Substitutions in an antibody Fv against a bacterial AMMECR1 domain-containing protein

Target sequence: MLAPAEPFPVSSEEDALARLRPGVDGLILSYGRRRATFLPQVWESLADPRQFLAQLKLKAGLAADFWHPELTLARYGARKWKETSTTR

Starting Fv, with heavy (HC) and light (LC) chains each numbered sequentially: VH: QVQLQQPGAELVKPGTSMKLSCKASGYTFTEYNMHWVKQRPGQGLEWIGMIDPEFGVTKYNENFKSKATLTVDKSSSTAYMQFSSLTSEDSAVYYCVRNELEDGRLAFYFAYWGQGTTLTVSS VL: DIVLTQSPASLAVSLGQRATISCRASESVYSFDTDGLHWYQQKPGQPPKLLIFRASTRQSGIPVRFSGSGSRTDFTLTINPVEADDVATYYCHQTEQNPSTFGSGTKLEIK

Predicted starting complex, target first:
Amino acid sequence: MLAPAEPFPVSSEEDALARLRPGVDGLILSYGRRRATFLPQVWESLADPRQFLAQLKLKAGLAADFWHPELTLARYGARKWKETSTTR
Amino acid sequence: QVQLQQPGAELVKPGTSMKLSCKASGYTFTEYNMHWVKQRPGQGLEWIGMIDPEFGVTKYNENFKSKATLTVDKSSSTAYMQFSSLTSEDSAVYYCVRNELEDGRLAFYFAYWGQGTTLTVSS
Amino acid sequence: DIVLTQSPASLAVSLGQRATISCRASESVYSFDTDGLHWYQQKPGQPPKLLIFRASTRQSGIPVRFSGSGSRTDFTLTINPVEADDVATYYCHQTEQNPSTFGSGTKLEIK
């Protein structure tokens, strides 16, 4: 089971690309009613963050180079540790 | 029918915190971003920020990042804007606004506006 | 930030005549085959009301005497013919870049 997604607020596509963690992040993309999700294992096939995001856009029915300020991202990983906090 | 219900007026003292509400109905609350807009008397409109209600993702106008916090309550379909430490400069009408997007088109526009809350910050 | 410059700041027009309101953006608001530039009407005590979205598409229920034109940086709202109900302030708005921004407004009056 996946951990709950958390907000991933980004200021631009370039900010998203710089902050994504290949091999770690699952990603949910939302734009209006269009939504798509990649699980973390997709990085094995799409290791380049730009391609990962481009393919996620295509899965949502958007152009591969699409970007807009209304587009929002959320991220999660397959649970290996629950958001670490240390004080349980 | 899409409706965004806001209290009509709020009177508060300087230095306090205040949370404005916007109750949405007539659509699926989590499918659309909610925006907030400020208008001071006789002045234009300023975009404050937005929130994606499904995942709580926020984006703010830099001028408002230290003043406002946007949240939602999904169970009641209500968006909130909380002010920190009000001053007279915060006296204004505040609108919540739902965006709209046609299928396949790429520019959002502000189709549905609340009636606005007139906030007065006065001693 | 994209600055939207509206002109004129106020406009007095006779009933039945044409009103023309200009909005100029400091940078292009065009991408992906569309302009993120919209027009609103606001009457005192009311929220803004959407008239035109994406430069030239009329919102449902808006009379055909309202029309929008232009692209990229130069946009025009035309009201023809002007009616008494059109007394209001008109704003342009861009949603191409955050922060989204509004023009300073144009107040329309009847001569």

All structures, and all gains, losses and ties in binding, were computed rather than measured.

Round 1. The HC L101Y+F108M variant was predicted to bind the target far better and became the parent sequence. In CDR-H3, Leu101 had rested against target Tyr31, whereas Tyr101 lay against Gly32. Met108 kept Phe108's contacts with target His68 and Glu70 but gave up Tyr31 and Gly32. The slimmer methionine may have made room for the tyrosine, though neither substitution could be credited alone.

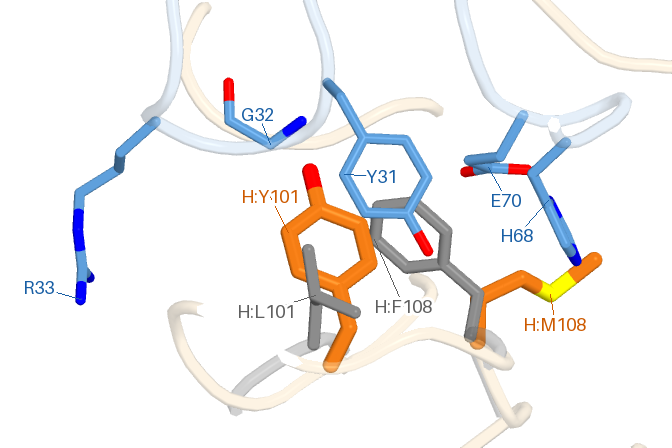
HC L101Y+F108M near target Tyr31, Gly32, His68 and Glu70, with old side chains gray, new ones orange and target residues blue. Only one of the repeated predictions is pictured each time, with dashes for its possible hydrogen bonds; the text counts only contacts that most of the models share.

Round 2. With HC G104S, the modelled association seemed to improve, and the substitution was carried forward. Gly104 in CDR-H3 had only grazed target Arg34, and serine made no lasting contact, so contacts did not explain the gain. Serine may have restrained the loop.

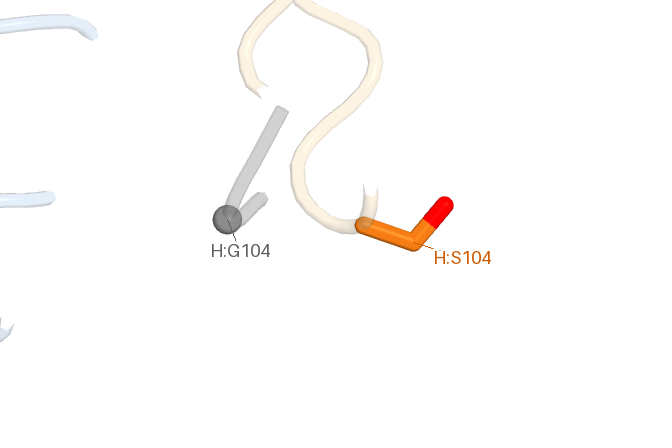
HC G104S, with the old binder laid onto the new pose and no target residue near enough to draw.

Round 3. The HC M108G variant was computed to bind far less strongly than the parent sequence and was dropped. Methionine had nestled against target His68 and Glu70; glycine only brushed Tyr31 and His68. HC Asp103 also lost a salt bridge to target Arg34, and HC Leu106 its packing against Tyr31. Removing the side chain probably left a gap and loosened CDR-H3.

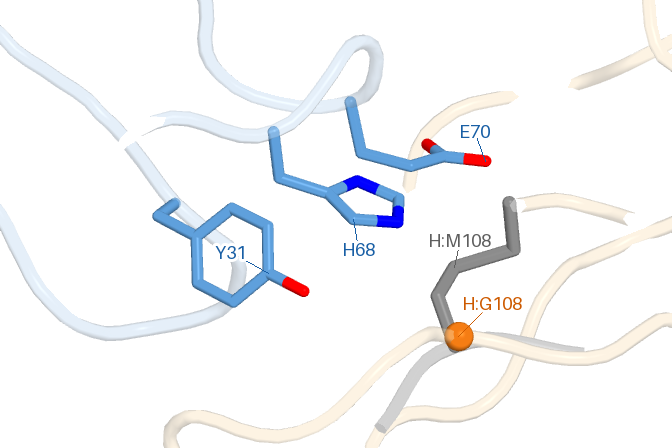
HC M108G beside target Tyr31, His68 and Glu70.

Round 4. Predicted binding after HC N99T improved, and threonine joined the parent sequence. Both residues, at the base of CDR-H3, hydrogen-bonded to target Glu70, but now HC Tyr101 did so too. The compact, branched threonine may have let its neighbours settle better around that carboxylate.

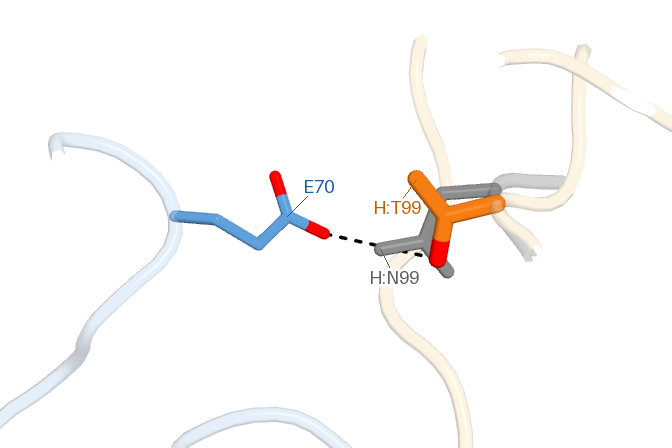
HC N99T beside target Glu70.

Round 5. HC Y101G+M108F was a large predicted regression and was discarded. Tyr101 had lain against target Tyr31, Gly32 and Glu70, hydrogen-bonding to the last; glycine held none of these. Phe108 reached the same residues but lost methionine's contact with His68, and HC Asp103 lost its backbone hydrogen bond to target Arg34. Restoring the ring at 108 apparently could not make up for emptying 101.

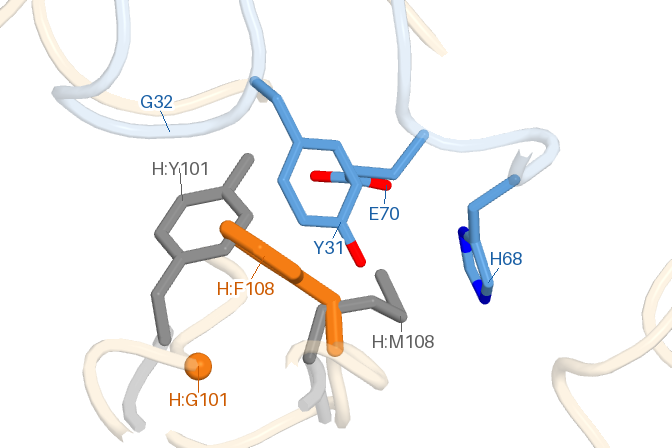
HC Y101G+M108F near target Tyr31, Gly32, His68 and Glu70.

Round 6. With HC Y32F, the binder was expected to perform like the parent sequence, which stayed in place. Tyr32 in CDR-H1 had scarcely met target Arg33, while phenylalanine leaned against it, and HC Thr30 gained a backbone hydrogen bond to target Arg35. Neither these contacts nor the tyrosine hydroxyl seemed to matter much.

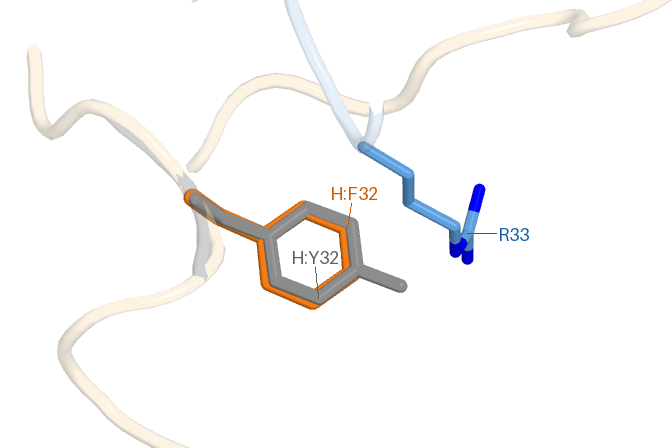
HC Y32F beside target Arg33.

Round 7. The HC K59I variant was predicted to bind far worse and was rejected. Lys59 in CDR-H2 had hydrogen-bonded to the backbone of target Pro69 and Leu71, which an isoleucine side chain cannot do. That loss was a plausible cause, but the variant could not be placed reliably on the target, leaving its contacts unknown.

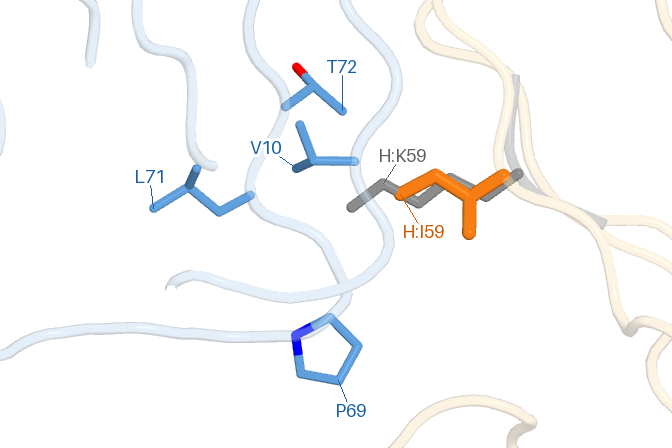
HC K59I near target Val10, Pro69, Leu71 and Thr72.

Round 8. With HC Y101T, the modelled association seemed to hold, and tyrosine was retained. Threonine still touched target Tyr31 and Gly32 but no longer reached Glu70, while HC Tyr32 gained contact with target Arg33. This suggested that neither a ring nor a hydrogen bond to Glu70 was essential at 101.

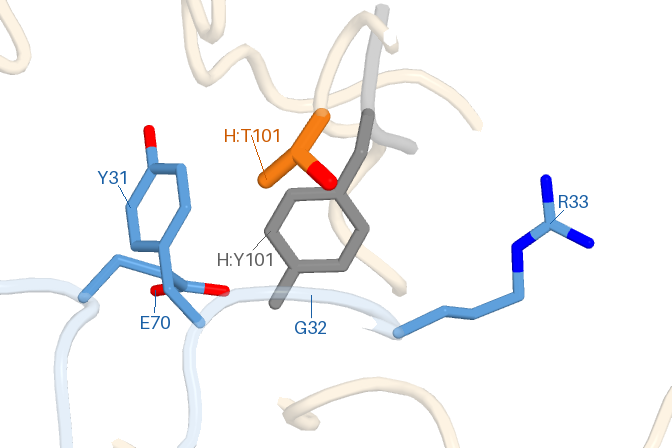
HC Y101T near target Tyr31, Gly32, Arg33 and Glu70.

Round 9. The LC T34S variant was computed to bind about as strongly as the parent sequence and was not adopted. Neither residue at this CDR-L1 position engaged the target consistently, so losing a methyl group probably cost little. A new hydrogen bond from HC Tyr32 to target Arg33 brought no evident benefit.

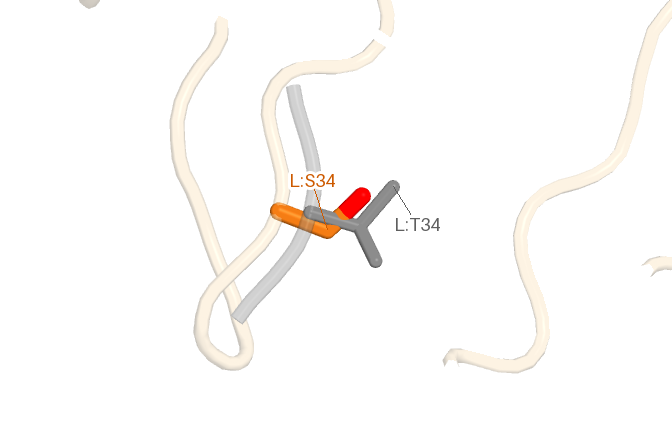
HC and LC were unchanged in this view except for LC T34S, with no target residue near enough to draw.

Round 10. Predicted binding after HC Y101W+D103P deteriorated, and neither substitution was kept. Tryptophan lay along target Gly32, Arg33 and Arg34, abandoning Tyr31 and Glu70. Asp103's backbone hydrogen bond to target Arg34 disappeared with proline, which lacks an amide hydrogen and restricts the backbone. Either the bulkier ring or the stiffer loop could have been responsible.

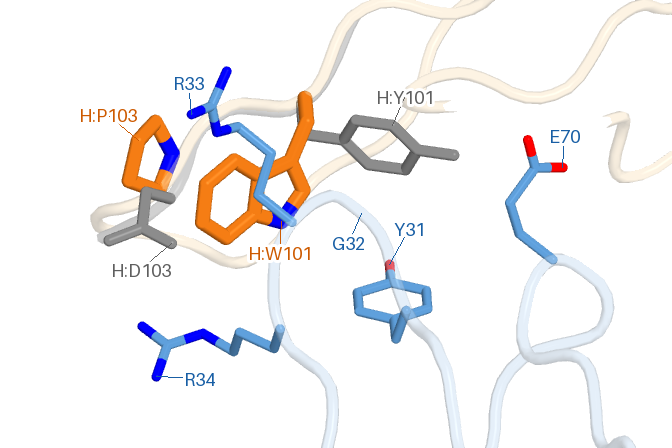
HC Y101W+D103P near target Tyr31, Gly32, Arg33, Arg34 and Glu70.

Round 11. HC V57A+Y101Q marked a large computed regression, leaving the parent sequence unchanged. Val57 in CDR-H2 had fitted against target Pro7, Pro9 and Thr72; alanine reached only Pro7. Gln101 kept target Tyr31 and hydrogen-bonded to the Arg33 backbone, but lost Gly32 and Glu70. Reduced nonpolar packing was a likely cost, although the two effects could not be separated.

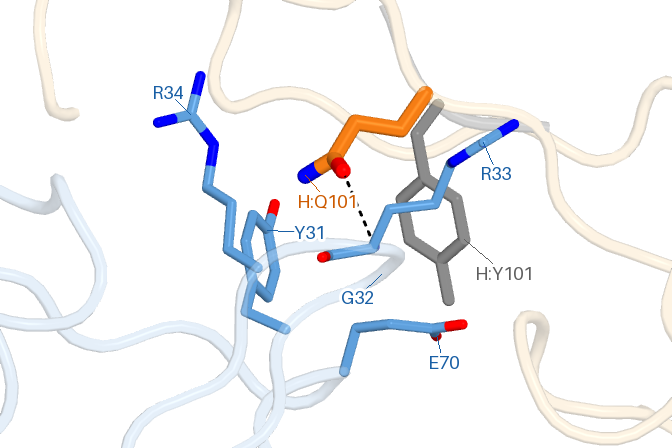
HC Y101Q near target Tyr31, Gly32, Arg33, Arg34 and Glu70.

Round 12. Carrying HC G56L, the binder was expected to match the parent sequence, so glycine stayed. Both residues at this CDR-H2 position only skimmed target Pro7. The added hydrophobic bulk apparently found no surface to bury against.

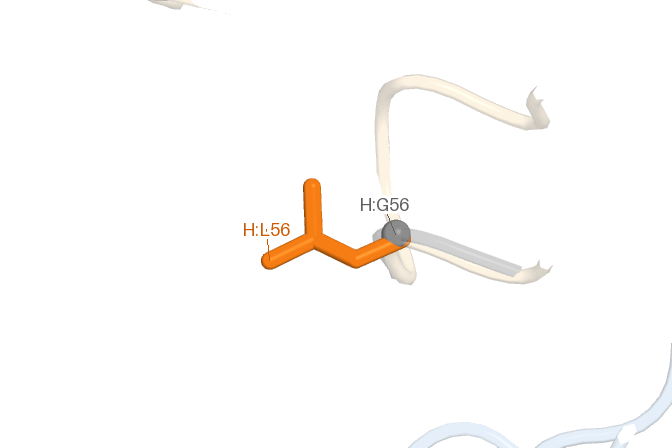
HC G56L, with no target residue near enough to draw.

Round 13. The HC M50Q variant was predicted to bind worse and was set aside. Met50 in CDR-H2 had sat loosely beside target Pro69, Glu70 and Thr72. Glutamine added a hydrogen bond to the Pro69 backbone, but HC Tyr101 lost contact with target Tyr31. One new bond may not have repaid the cost of shielding a polar amide from water.

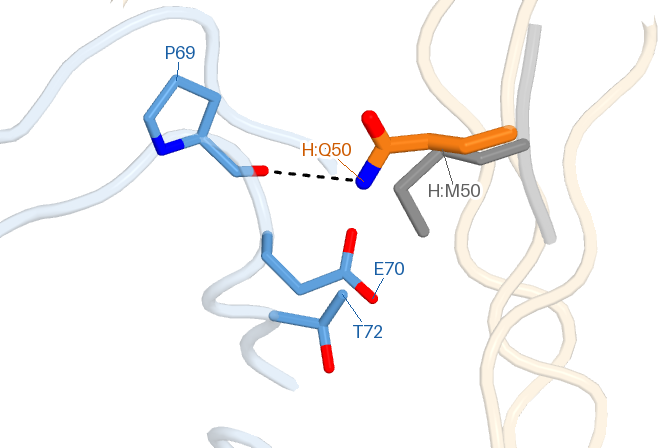
HC M50Q near target Pro69, Glu70 and Thr72.

Round 14. With HC G56S, the computed association seemed to hold, and the parent sequence stood. Serine, like glycine and leucine, made only glancing contact with target Pro7, suggesting a tolerant position at the rim of the interface.

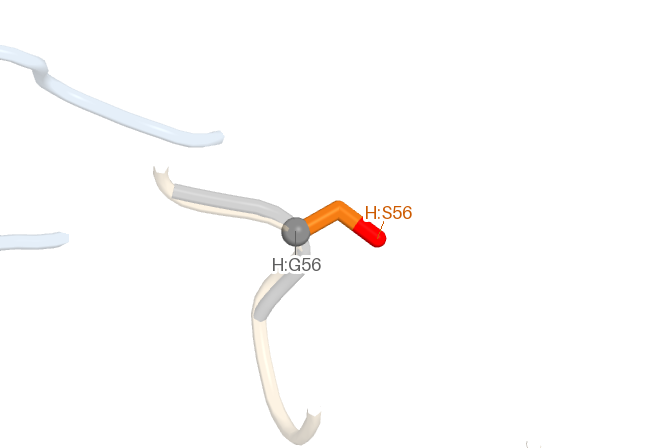
HC G56S, with no target residue near enough to draw.

Round 15. The HC D52L+T99K variant was modelled as binding far less strongly than the parent sequence and was dropped. Asp52 in CDR-H2 had touched and hydrogen-bonded to target Thr72; leucine merely grazed Ser30, Arg35 and Thr72. Lys99 replaced threonine's hydrogen bond to target Glu70 with a salt bridge, but HC Tyr101 lost its hold on that glutamate. Charge pairing apparently could not offset the lost hydrogen bonds or possible crowding by lysine.

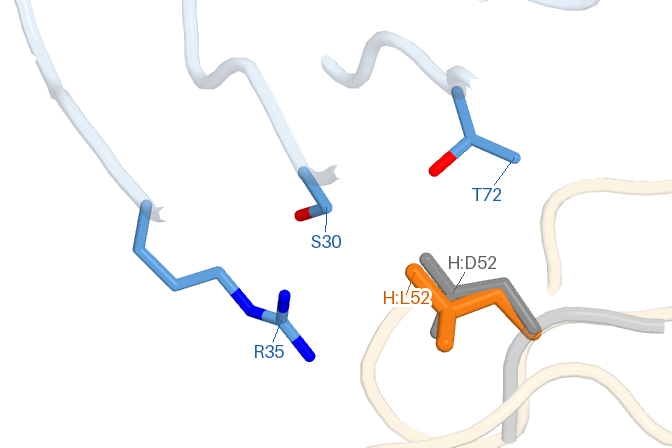
HC D52L near target Ser30, Arg35 and Thr72.

Round 16. Predicted binding after HC T99V remained comparable, and threonine was kept. Valine, nearly the same shape but without a hydroxyl, rested against target Glu70 instead of hydrogen-bonding to it. Since asparagine had made the bond yet fared worse, a compact, branched shape seemed more important here than polarity.

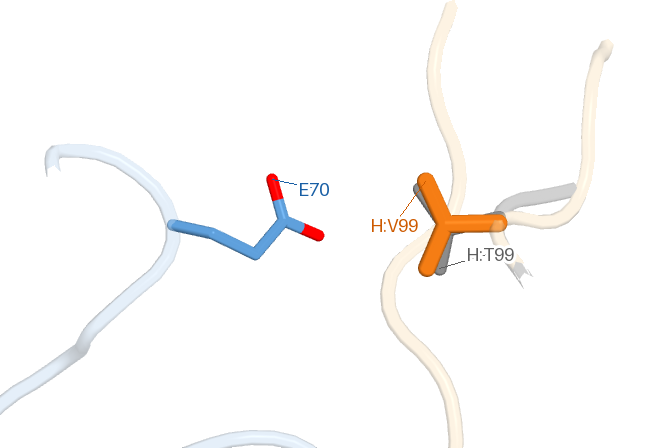
HC T99V beside target Glu70.

Round 17. HC V57H+A107S was a steep predicted step down and was not carried forward. Histidine met target Pro7, Pro9 and Thr72 as valine had, and CDR-H3 Ser107, like alanine, hardly reached target Tyr31. HC Phe55 lost contact with target Arg35, but contacts explained little of the drop. A larger, more polar ring may have suited the prolines poorly, though serine could also have contributed.

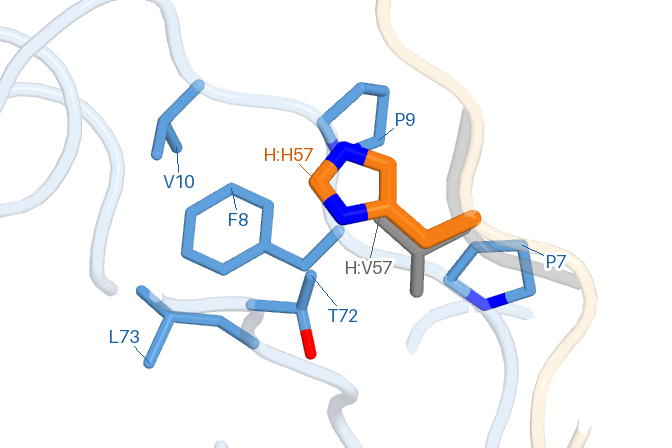
HC V57H near target Pro7, Phe8, Pro9, Val10, Thr72 and Leu73.

Round 18. With HC T99N+Y101D, the binder was expected to underperform the parent sequence by a wide margin, and the pair was rejected. Asn99 still hydrogen-bonded to target Glu70, but reversed the gain of round 4. Asp101 traded tyrosine's contacts with target Tyr31, Gly32 and Glu70 for a salt bridge to Arg34. Lost packing and a negative charge near Glu70 may have deepened the decline.

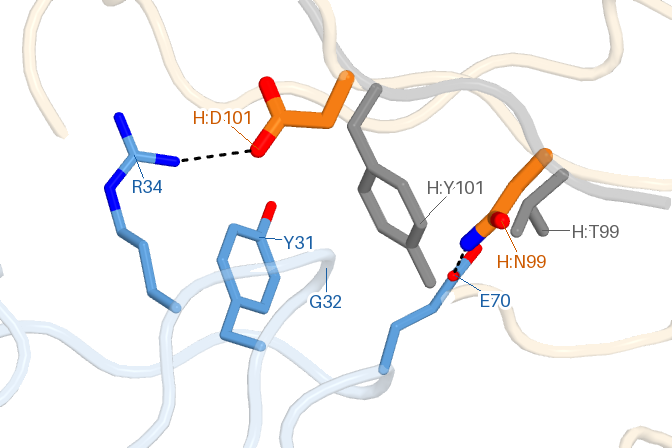
HC T99N+Y101D near target Tyr31, Gly32, Arg34 and Glu70.

The best design was the parent sequence established in round 4, HC N99T+L101Y+G104S+F108M. It had a confidently modelled interface and was predicted to bind far better than the starting Fv.

Final sequence: VH: QVQLQQPGAELVKPGTSMKLSCKASGYTFTEYNMHWVKQRPGQGLEWIGMIDPEFGVTKYNENFKSKATLTVDKSSSTAYMQFSSLTSEDSAVYYCVRTEYEDSRLAMYFAYWGQGTTLTVSS VL: DIVLTQSPASLAVSLGQRATISCRASESVYSFDTDGLHWYQQKPGQPPKLLIFRASTRQSGIPVRFSGSGSRTDFTLTINPVEADDVATYYCHQTEQNPSTFGSGTKLEIK

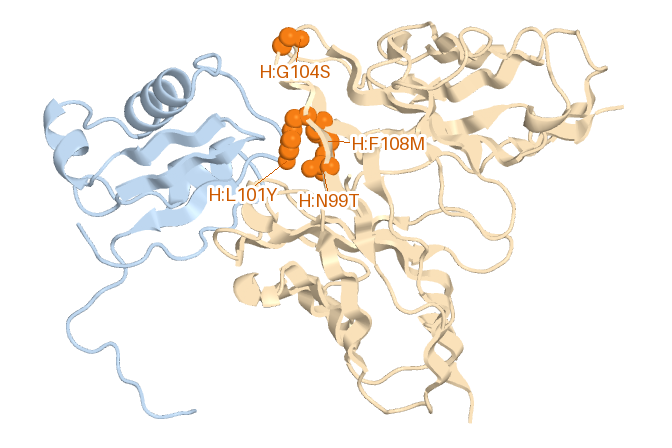
The whole final complex, with the target pale blue, the binder pale orange and side chains differing from the start as orange spheres.

The predictions favored a binder that surrounded target Glu70 with neutral hydrogen-bonding groups, supplied by HC Asn33, His35, Thr99 and Tyr101. Within CDR-H3, they favored a small branched residue at 99, tyrosine or threonine against target Tyr31 and Gly32 at 101, serine over glycine at 104, and methionine against target His68 and Glu70 at 108.

In CDR-H2, the preferred designs kept Lys59 for the backbone of target Pro69 and Leu71, Met50 nearby, Asp52 for target Thr72, and nonpolar Val57 for target Pro7 and Pro9, although 52 and 57 were changed only in pairs. HC Phe55 and Leu106 and LC Phe32 provided hydrophobic contacts, and LC Thr95 and Asn98 met target His68 and Pro69, but none of these was varied. HC 32 and 56 and LC 34 tolerated the substitutions tried.

The predictions disfavored glycine at HC 108, isoleucine at 59 and glutamine at 50. They also disfavored paired substitutions that put glycine, glutamine, tryptophan or a charge at 101, proline at 103 or lysine at 99. New salt bridges did not rescue designs that gave up the existing packing and hydrogen bonds.